Biochemist: The target is a bacterial response regulatory domain-containing protein, with this sequence: MKSKIILIAYQDDLWVRSLATFLHGLGYKVETAKMVSEMIRKVRKGHVRVVLLDDEMEGVKAFDLVPLFKKINERIQVIVISSEASLSLVKRLRETGIFYHAMKPVDLEEVKSAVECAFEKIERENLKEGFLPFLIPRRVPA

The starting minibinder is: MAESYEDFLEFLEIAADLYEVKYGIKFESDDEVRRKLLEDEELFRKFARDLGVDAEKHLSYLRRRVR

Predicted structure:
């Protein structure tokens, strides 16, 4: 099975440990980041394609972080997990192009499904690129 | 310890990202990032600690560019 790497970007929290253990038990490789700087470094390395992101870290809002991640890797899939969601917060998150938004307390089955769908999307995108290199030019960007 | 110029360039990229997301400051060139870090050595040292890099070596790159 190919390694599927998930980054959980949280400050130290017991709930994060349970989520990480659960995802690891499902066969994912799970990395964590407690600081925004560490998170950015991991995203820049290019090995992470799915990020589980709190709505705020070190005073930085997720809706400000997601655009940065997309600038670094436009195919990154971000799942935001938040404590509360106002209409304005949800609207701002959606505008950044997140894959999914979930509420705390974390529903492990909801996260499992969201992560599965995120990796399915990544796999579909990889298959399109892998099947066409010899006979047809790669899909022409607009 | 050996710190490469490539490691310093990675540090500048991450520093620029941190300025953007934490302070709302966007840069158009590496020179702007370098100048801003030199103006705020305390913040530079915080970034260096957080990223686990040799602050004195990176500071020498900041002050005299690449040698």
């Amino acid at each position: 099975m190919k390694s599927k790497i998930i980054l959980i970007a949280y400050q130290d929290d017991l709930w994060v440990r349970s989520l990480a253990t659960f995802l690891h038990g499902l066969g994912y490789k799970v990395e964590t980041a407690k600081m925004v700087s560490e998170m950015i470094r991991k995203v820049r390395k290019g090995h992470v394609r799915v990020v589980l992101l709190d709505d705020e870290m070190e005073g930085v809002k997720a809706f400000d972080l997601v655009p940065l991640f997309k600038k670094i890797n436009e195919r990154i899939q971000v799942i935001v997990i938040s404590s509360e969601a106002s209409l304005s917060l949800v609207k701002r998150l959606r505008e950044t192009g997140i894959f999914y938004h979930a509420m705390k307390p974390v529903d492990l089955e909801e996260v499992k499904s969201a992560v599965e769908c995120a990796f399915e999307k990544i796999e579909r995108e990889n298959l399109k690129e892998g099947f066409l290199p010899f006979l047809i030019p790669r899909r022409v960007p607009a | 310890m050996a710190e490469s110029y490539e490691d310093f360039l990675e540090f500048l990229e991450i520093a620029a990202d941190l300025y953007e997301v934490k302070y709302g400051i966007k840069f158009e060139s590496d020179d702007e990032v370098r100048r801003k870090l030199l103006e705020d050595e305390e913040l530079f040292r915080k970034f260096a600690r957080d990223l686990g890099v040799d602050a004195e070596k990176h500071l020498s790159y900041l002050r005299r560019r690449v040698r």

Structural biologist: Every structure and binding effect here is computed rather than measured.

Biochemist: Are Asp17→Gln and Asp50→Ser worth making in the binder?

Structural biologist: Probably not; predicted binding falls sharply. In the starting design, Asp17 lies against the target's Ile40 and Leu68 and forms a salt bridge with its Arg44, while Asp50 touches its Met35. The variant has no reliable placement. Neutral glutamine cannot keep that bridge, but either mutation could be responsible.

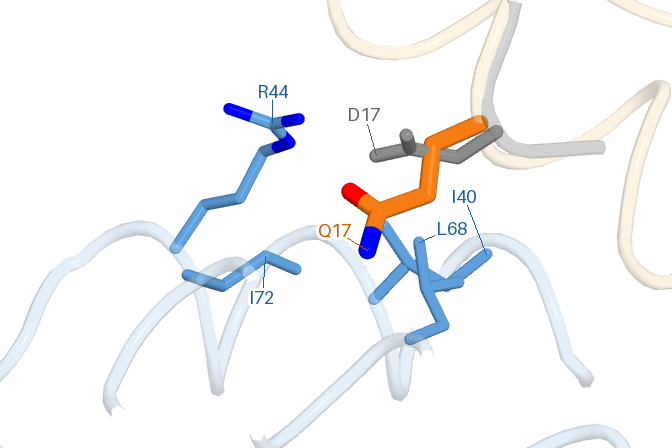
Asp17→Gln laid onto the earlier pose near Ile40, Arg44 and Leu68, with the old side chain gray, the new one orange and target residues blue. Only one of the repeated predictions is pictured each time, with dashes for its possible hydrogen bonds; the text goes by what most predictions agree on, which may be fewer bonds.

Biochemist: What consequence do Ile14→Tyr and Leu51→Tyr have?

Structural biologist: Predicted binding becomes much weaker. Ile14 rests on the target's Ile40 and Arg41, and Leu51 on its Ser37 and Arg41, with a backbone hydrogen bond to that arginine. No convincing complex emerges, perhaps because the rings crowd this shared patch.

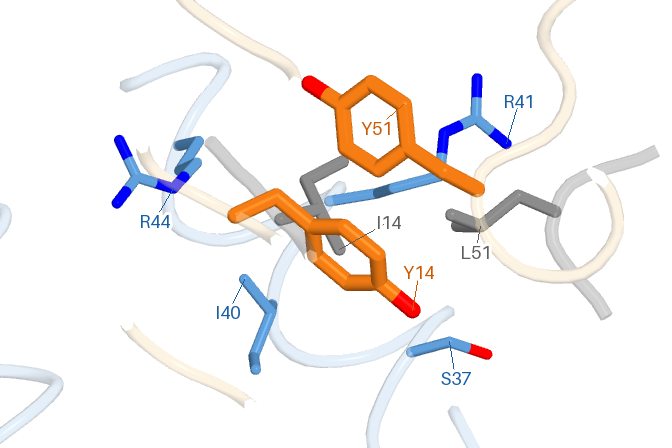
Ile14→Tyr and Leu51→Tyr beside the target's Ser37, Ile40 and Arg41.

Biochemist: How does the Ile14→Val, Glu20→Ala variant compare with the working design?

Structural biologist: It is predicted to bind far more weakly. Valine trims the side chain facing the target's Ile40 and Arg41, and alanine removes the charge paired with its Lys71. The binder's position becomes uncertain, and the two effects cannot be separated.

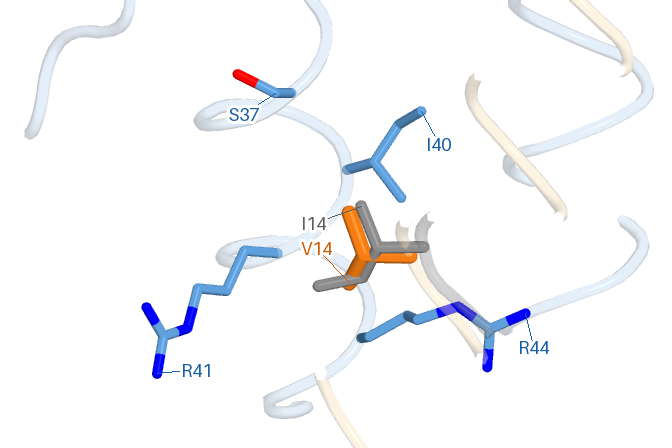
Ile14→Val near the target's Ile40 and Arg41.

Biochemist: Would Val21→Ile with Leu51→Lys be worthwhile?

Structural biologist: Probably not; a large loss of binding is predicted, with no dependable pose. Val21 sits on a hydrophobic patch formed by the target's Val60, Leu65 and Leu68. Isoleucine may overfill it, or Lys51 may repel the target's Arg41, which leucine lies against.

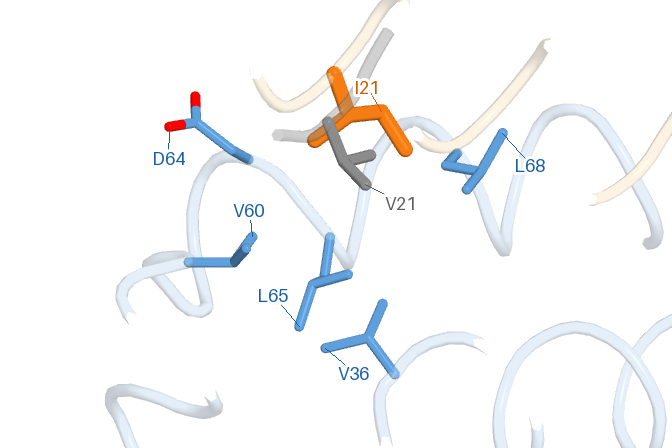
Val21→Ile laid onto the earlier pose near the target's Val60, Leu65 and Leu68.

Biochemist: What do Glu10→Trp and Asp17→Glu do to binding?

Structural biologist: They greatly weaken it in the prediction, leaving the pose unresolved. Tryptophan cannot replace Glu10's salt bridge to the target's Lys45. Glu17 keeps its charge, but its extra length might fit poorly by the target's Arg44.

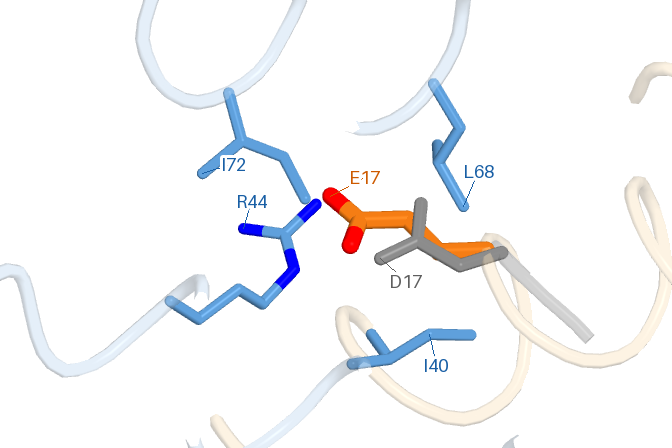
Asp17→Glu laid onto the earlier pose near the target's Ile40, Arg44 and Leu68.

Biochemist: Describe how the Ile14→Val, Phe47→Trp variant binds.

Structural biologist: More tightly than the working design, by prediction, so both mutations carry forward. Val14 keeps isoleucine's contacts with the target's Ile40 and Arg41. Neither ring at position 47, in the third helix, touches the target steadily, and the binder's Lys22 loses its packing against Val36 and Glu58. These contacts don't explain the gain. Since valine is tolerated here, Glu20→Ala looks the likelier cause of the earlier loss.

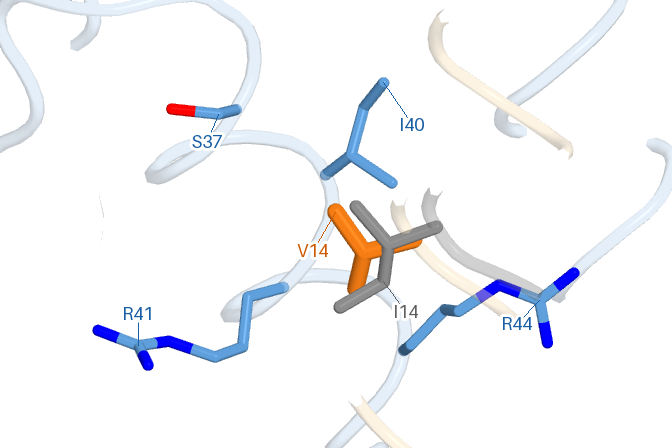
Ile14→Val beside the target's Ser37, Ile40 and Arg41.

Biochemist: I'm thinking about Val14→Asp and Lys22→Asp. Worth it?

Structural biologist: Probably not; modelled binding drops steeply and no clear pose remains. Asp14 would put a charge against the target's hydrophobic Ile40. Asp22 would turn a salt bridge with its Glu58 into likely repulsion.

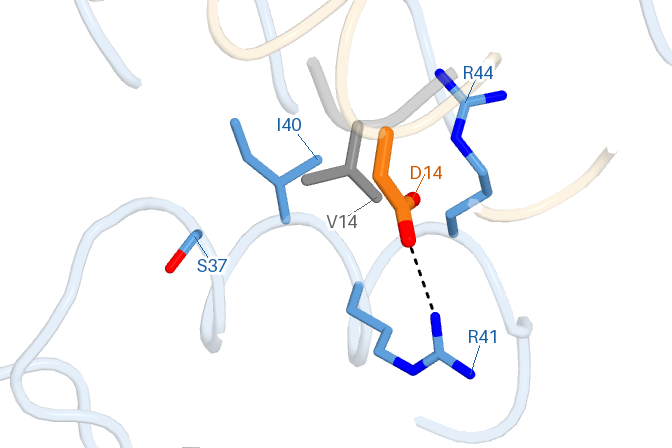
Val14→Asp near the target's Ile40 and Arg41.

Biochemist: What follows from Val14→Thr and Asp17→Arg?

Structural biologist: Much weaker predicted binding, without a trustworthy complex. Threonine has valine's shape but brings a hydroxyl toward the target's Ile40. Arg17 reverses the charge facing its Arg44, which seems the harsher change, though neither is isolated.

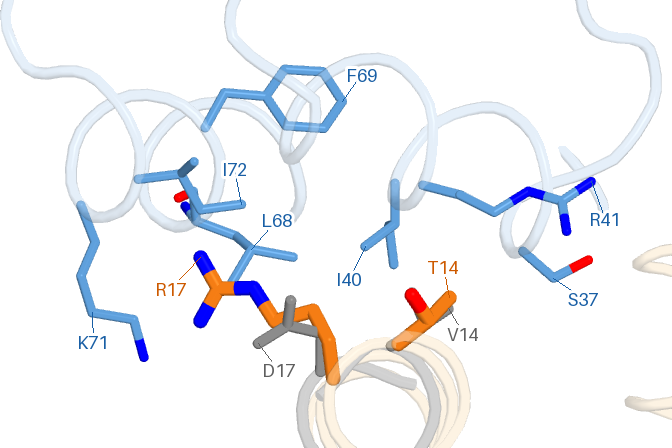
Val14→Thr and Asp17→Arg laid onto the earlier pose near the target's Ile40, Arg41, Leu68 and Lys71.

Biochemist: How does Leu18→Phe with Glu20→Asn compare with the working design?

Structural biologist: It is expected to bind far less tightly, and its placement is unclear. Leu18 meets the target's Val36, Ser37 and Ile40, where a rigid ring may not fit. Asparagine also gives up the salt bridge to the target's Lys71.

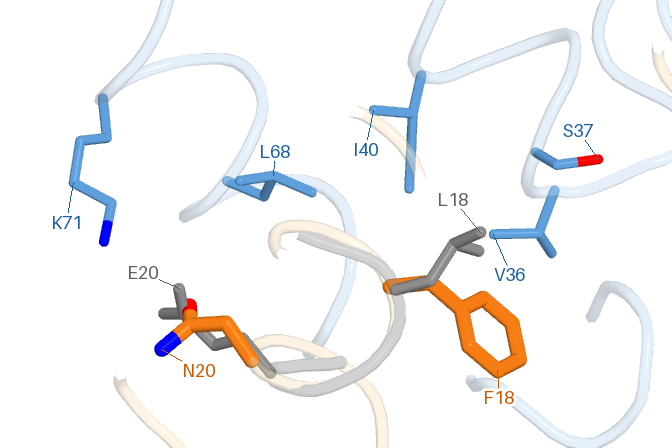
Leu18→Phe and Glu20→Asn near the target's Val36, Ile40 and Lys71.

Biochemist: Is there value in Val14→Ile plus Val33→Leu?

Structural biologist: Not for binding; little change is expected, so the working design stays. Ile14 touches the target's Ile40 and Arg41 as valine does, and position 33, in the second helix, has no lasting target contact either way. This hints that Trp47 matters more than Val14 to the earlier gain, though Leu33 clouds the comparison.

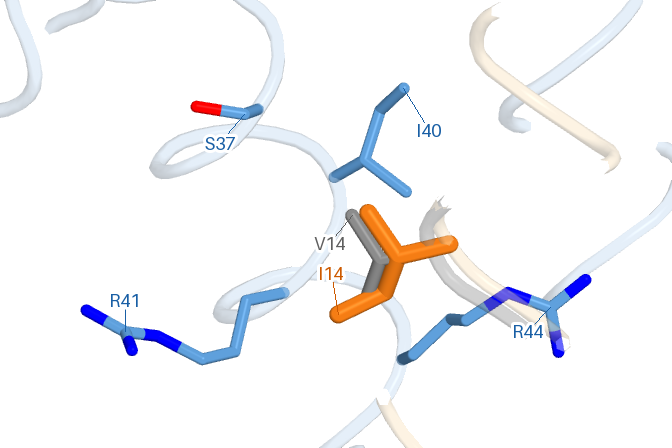
Val14→Ile beside the target's Ile40 and Arg41.

Biochemist: What is the effect of Glu20→Gln and Val21→Trp?

Structural biologist: Predicted binding weakens greatly, and the binder finds no convincing position. Glutamine keeps glutamate's length but lacks the charge for the target's Lys71. Tryptophan may be too large for valine's place against its Leu65 and Leu68.

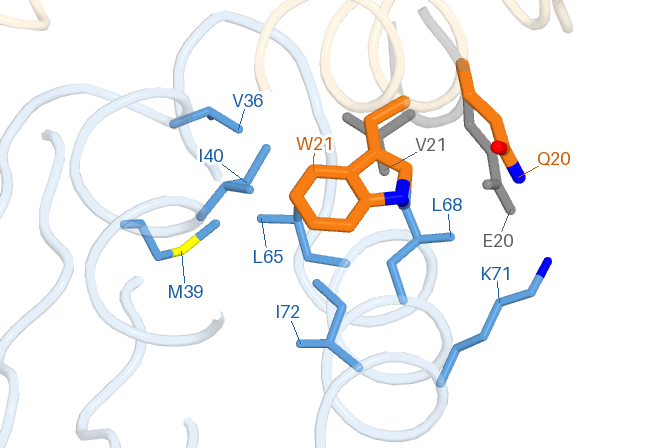
Glu20→Gln and Val21→Trp near the target's Leu65, Leu68 and Lys71.

Biochemist: Describe the binding of the Leu18→Phe, Asp50→Ser variant.

Structural biologist: It is modelled as far weaker than the working design's, with an uncertain pose. Phenylalanine may crowd the target's Val36 and Ile40, and serine may lose aspartate's contact with its Met35. Both mutations appear in earlier losses, but never alone.

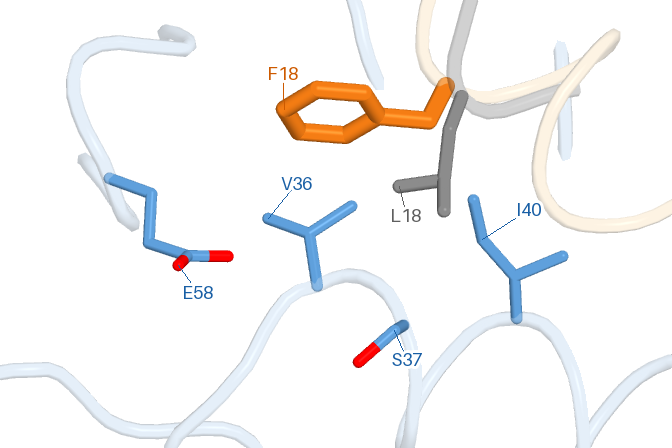
Leu18→Phe beside the target's Val36, Ser37 and Ile40.

Biochemist: Are Leu18→Ala and Lys22→Met worth trying?

Structural biologist: Probably, yes. A gain in binding is predicted, and this becomes the working design. Ala18 gives up most of leucine's contacts, only grazing the target's Ile40. Met22 trades the salt bridge with Glu58 for packing against the target's Val36, Glu58 and Val60. Elsewhere, the binder's Lys46 now pairs with Glu58, its Asp17 gains a bridge to Lys71, and its Trp47 reaches Ser37. Less bulk at 18 and a flexible hydrophobic chain at 22 may let the helices settle differently, but neither can take sole credit.

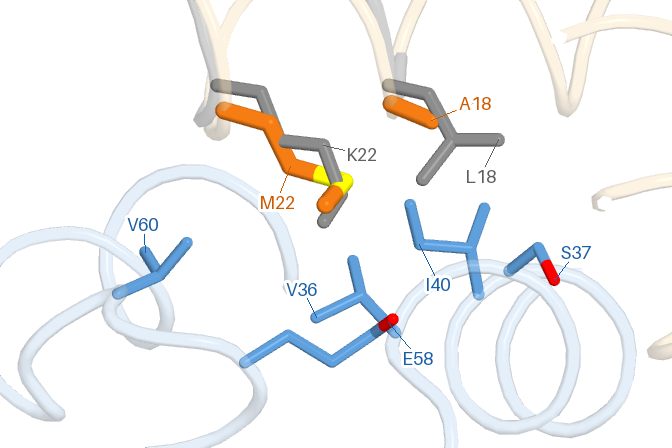
Leu18→Ala and Lys22→Met near the target's Val36, Ile40, Glu58 and Val60.

Biochemist: What consequence do Val14→Phe and Glu20→Trp have?

Structural biologist: Predicted binding becomes much weaker. Phe14 keeps the target's Ser37 and Ile40 but loses Arg41. Trp20 leans on its Leu68 and Lys71 without the salt bridge. The binder's Asp50 gains a hydrogen bond to Ser37, but its Glu10 loses Lys45 and its Met22 leaves Glu58 and Val60. The rings seem to shift the binder, disturbing both ends of the first helix's contact surface.

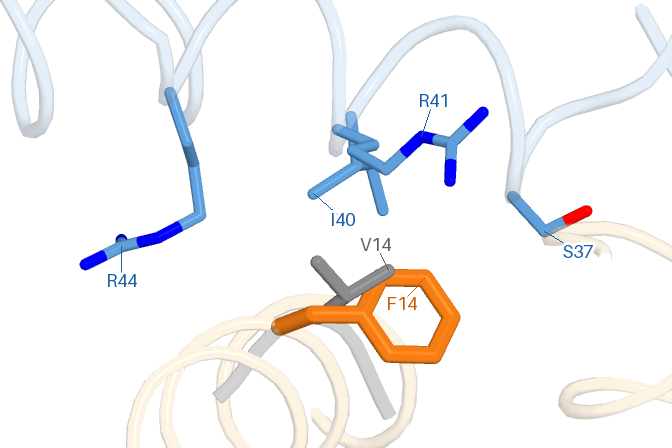
Val14→Phe beside the target's Ser37, Ile40 and Arg41.

Biochemist: How does the Glu10→Leu, Glu13→Pro variant compare?

Structural biologist: It is predicted to bind far more weakly than the working design. Leu10 loses the salt bridge to the target's Lys45 and makes no steady contact instead. Pro13 still touches the target's Arg44, but without glutamate's charge pairing. Proline may also distort the first helix.

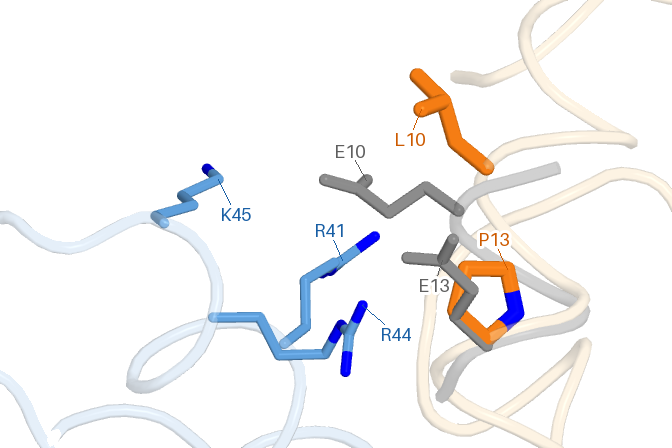
Glu10→Leu and Glu13→Pro near the target's Arg44 and Lys45.

Biochemist: Would Lys46→Met and Asp50→Gly pay off?

Structural biologist: Probably not; a large fall in binding is predicted. Met46 loses the salt bridge to the target's Glu58 and only brushes its Met35. Gly50 removes a like charge near Glu58, but replaces aspartate's packing on Met35 with faint contact there and at Glu38. Glycine may also loosen the third helix.

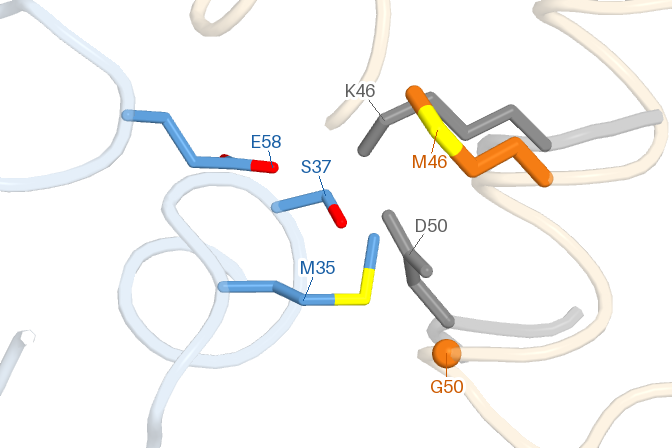
Lys46→Met and Asp50→Gly near the target's Met35, Ser37 and Glu58.

Biochemist: Which design is best overall?

Structural biologist: The one carrying Ile14→Val, Leu18→Ala, Lys22→Met and Phe47→Trp. It is predicted to bind far better than the starting design, with a confidently modelled interface. Its sequence is: MAESYEDFLEFLEVAADAYEVMYGIKFESDDEVRRKLLEDEELFRKWARDLGVDAEKHLSYLRRRVR

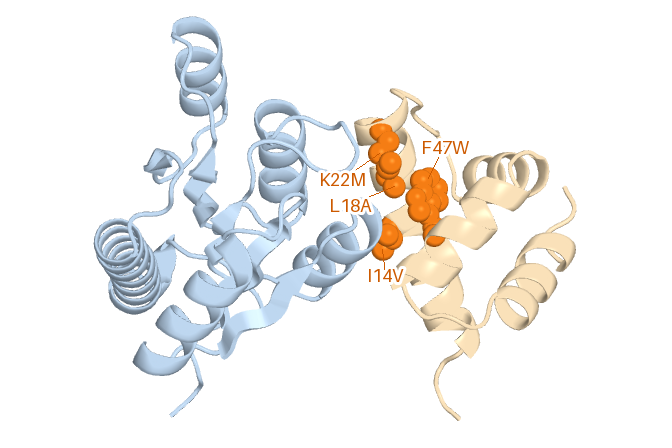
The final complex, with the target pale blue, the binder pale orange and side chains that differ from the start as orange spheres.

Biochemist: What does this target want from a binder?

Structural biologist: The predictions favor a first helix with acidic residues alongside modest hydrophobic ones. The binder's Glu10, Glu13, Asp17 and Glu20 pair with the target's Lys45, Arg44 and Lys71. Valine or isoleucine at 14 covers the target's Ile40 and Arg41, and Val21 meets its Leu65 and Leu68. A small Ala18 goes well with Met22, which reaches the target's Val36 and Val60.

In the third helix, they favor Lys46 opposite the target's Glu58, Trp47 against its Ser37, Asp50 on its Met35 and Leu51 by its Arg41.

They disfavor removing the first helix's acidic charges, aromatic rings at 14, 18, 21 or 51, polar residues at 14, and proline or glycine at the helical contacts tried. Because the mutations come in pairs, each single-position preference remains an inference.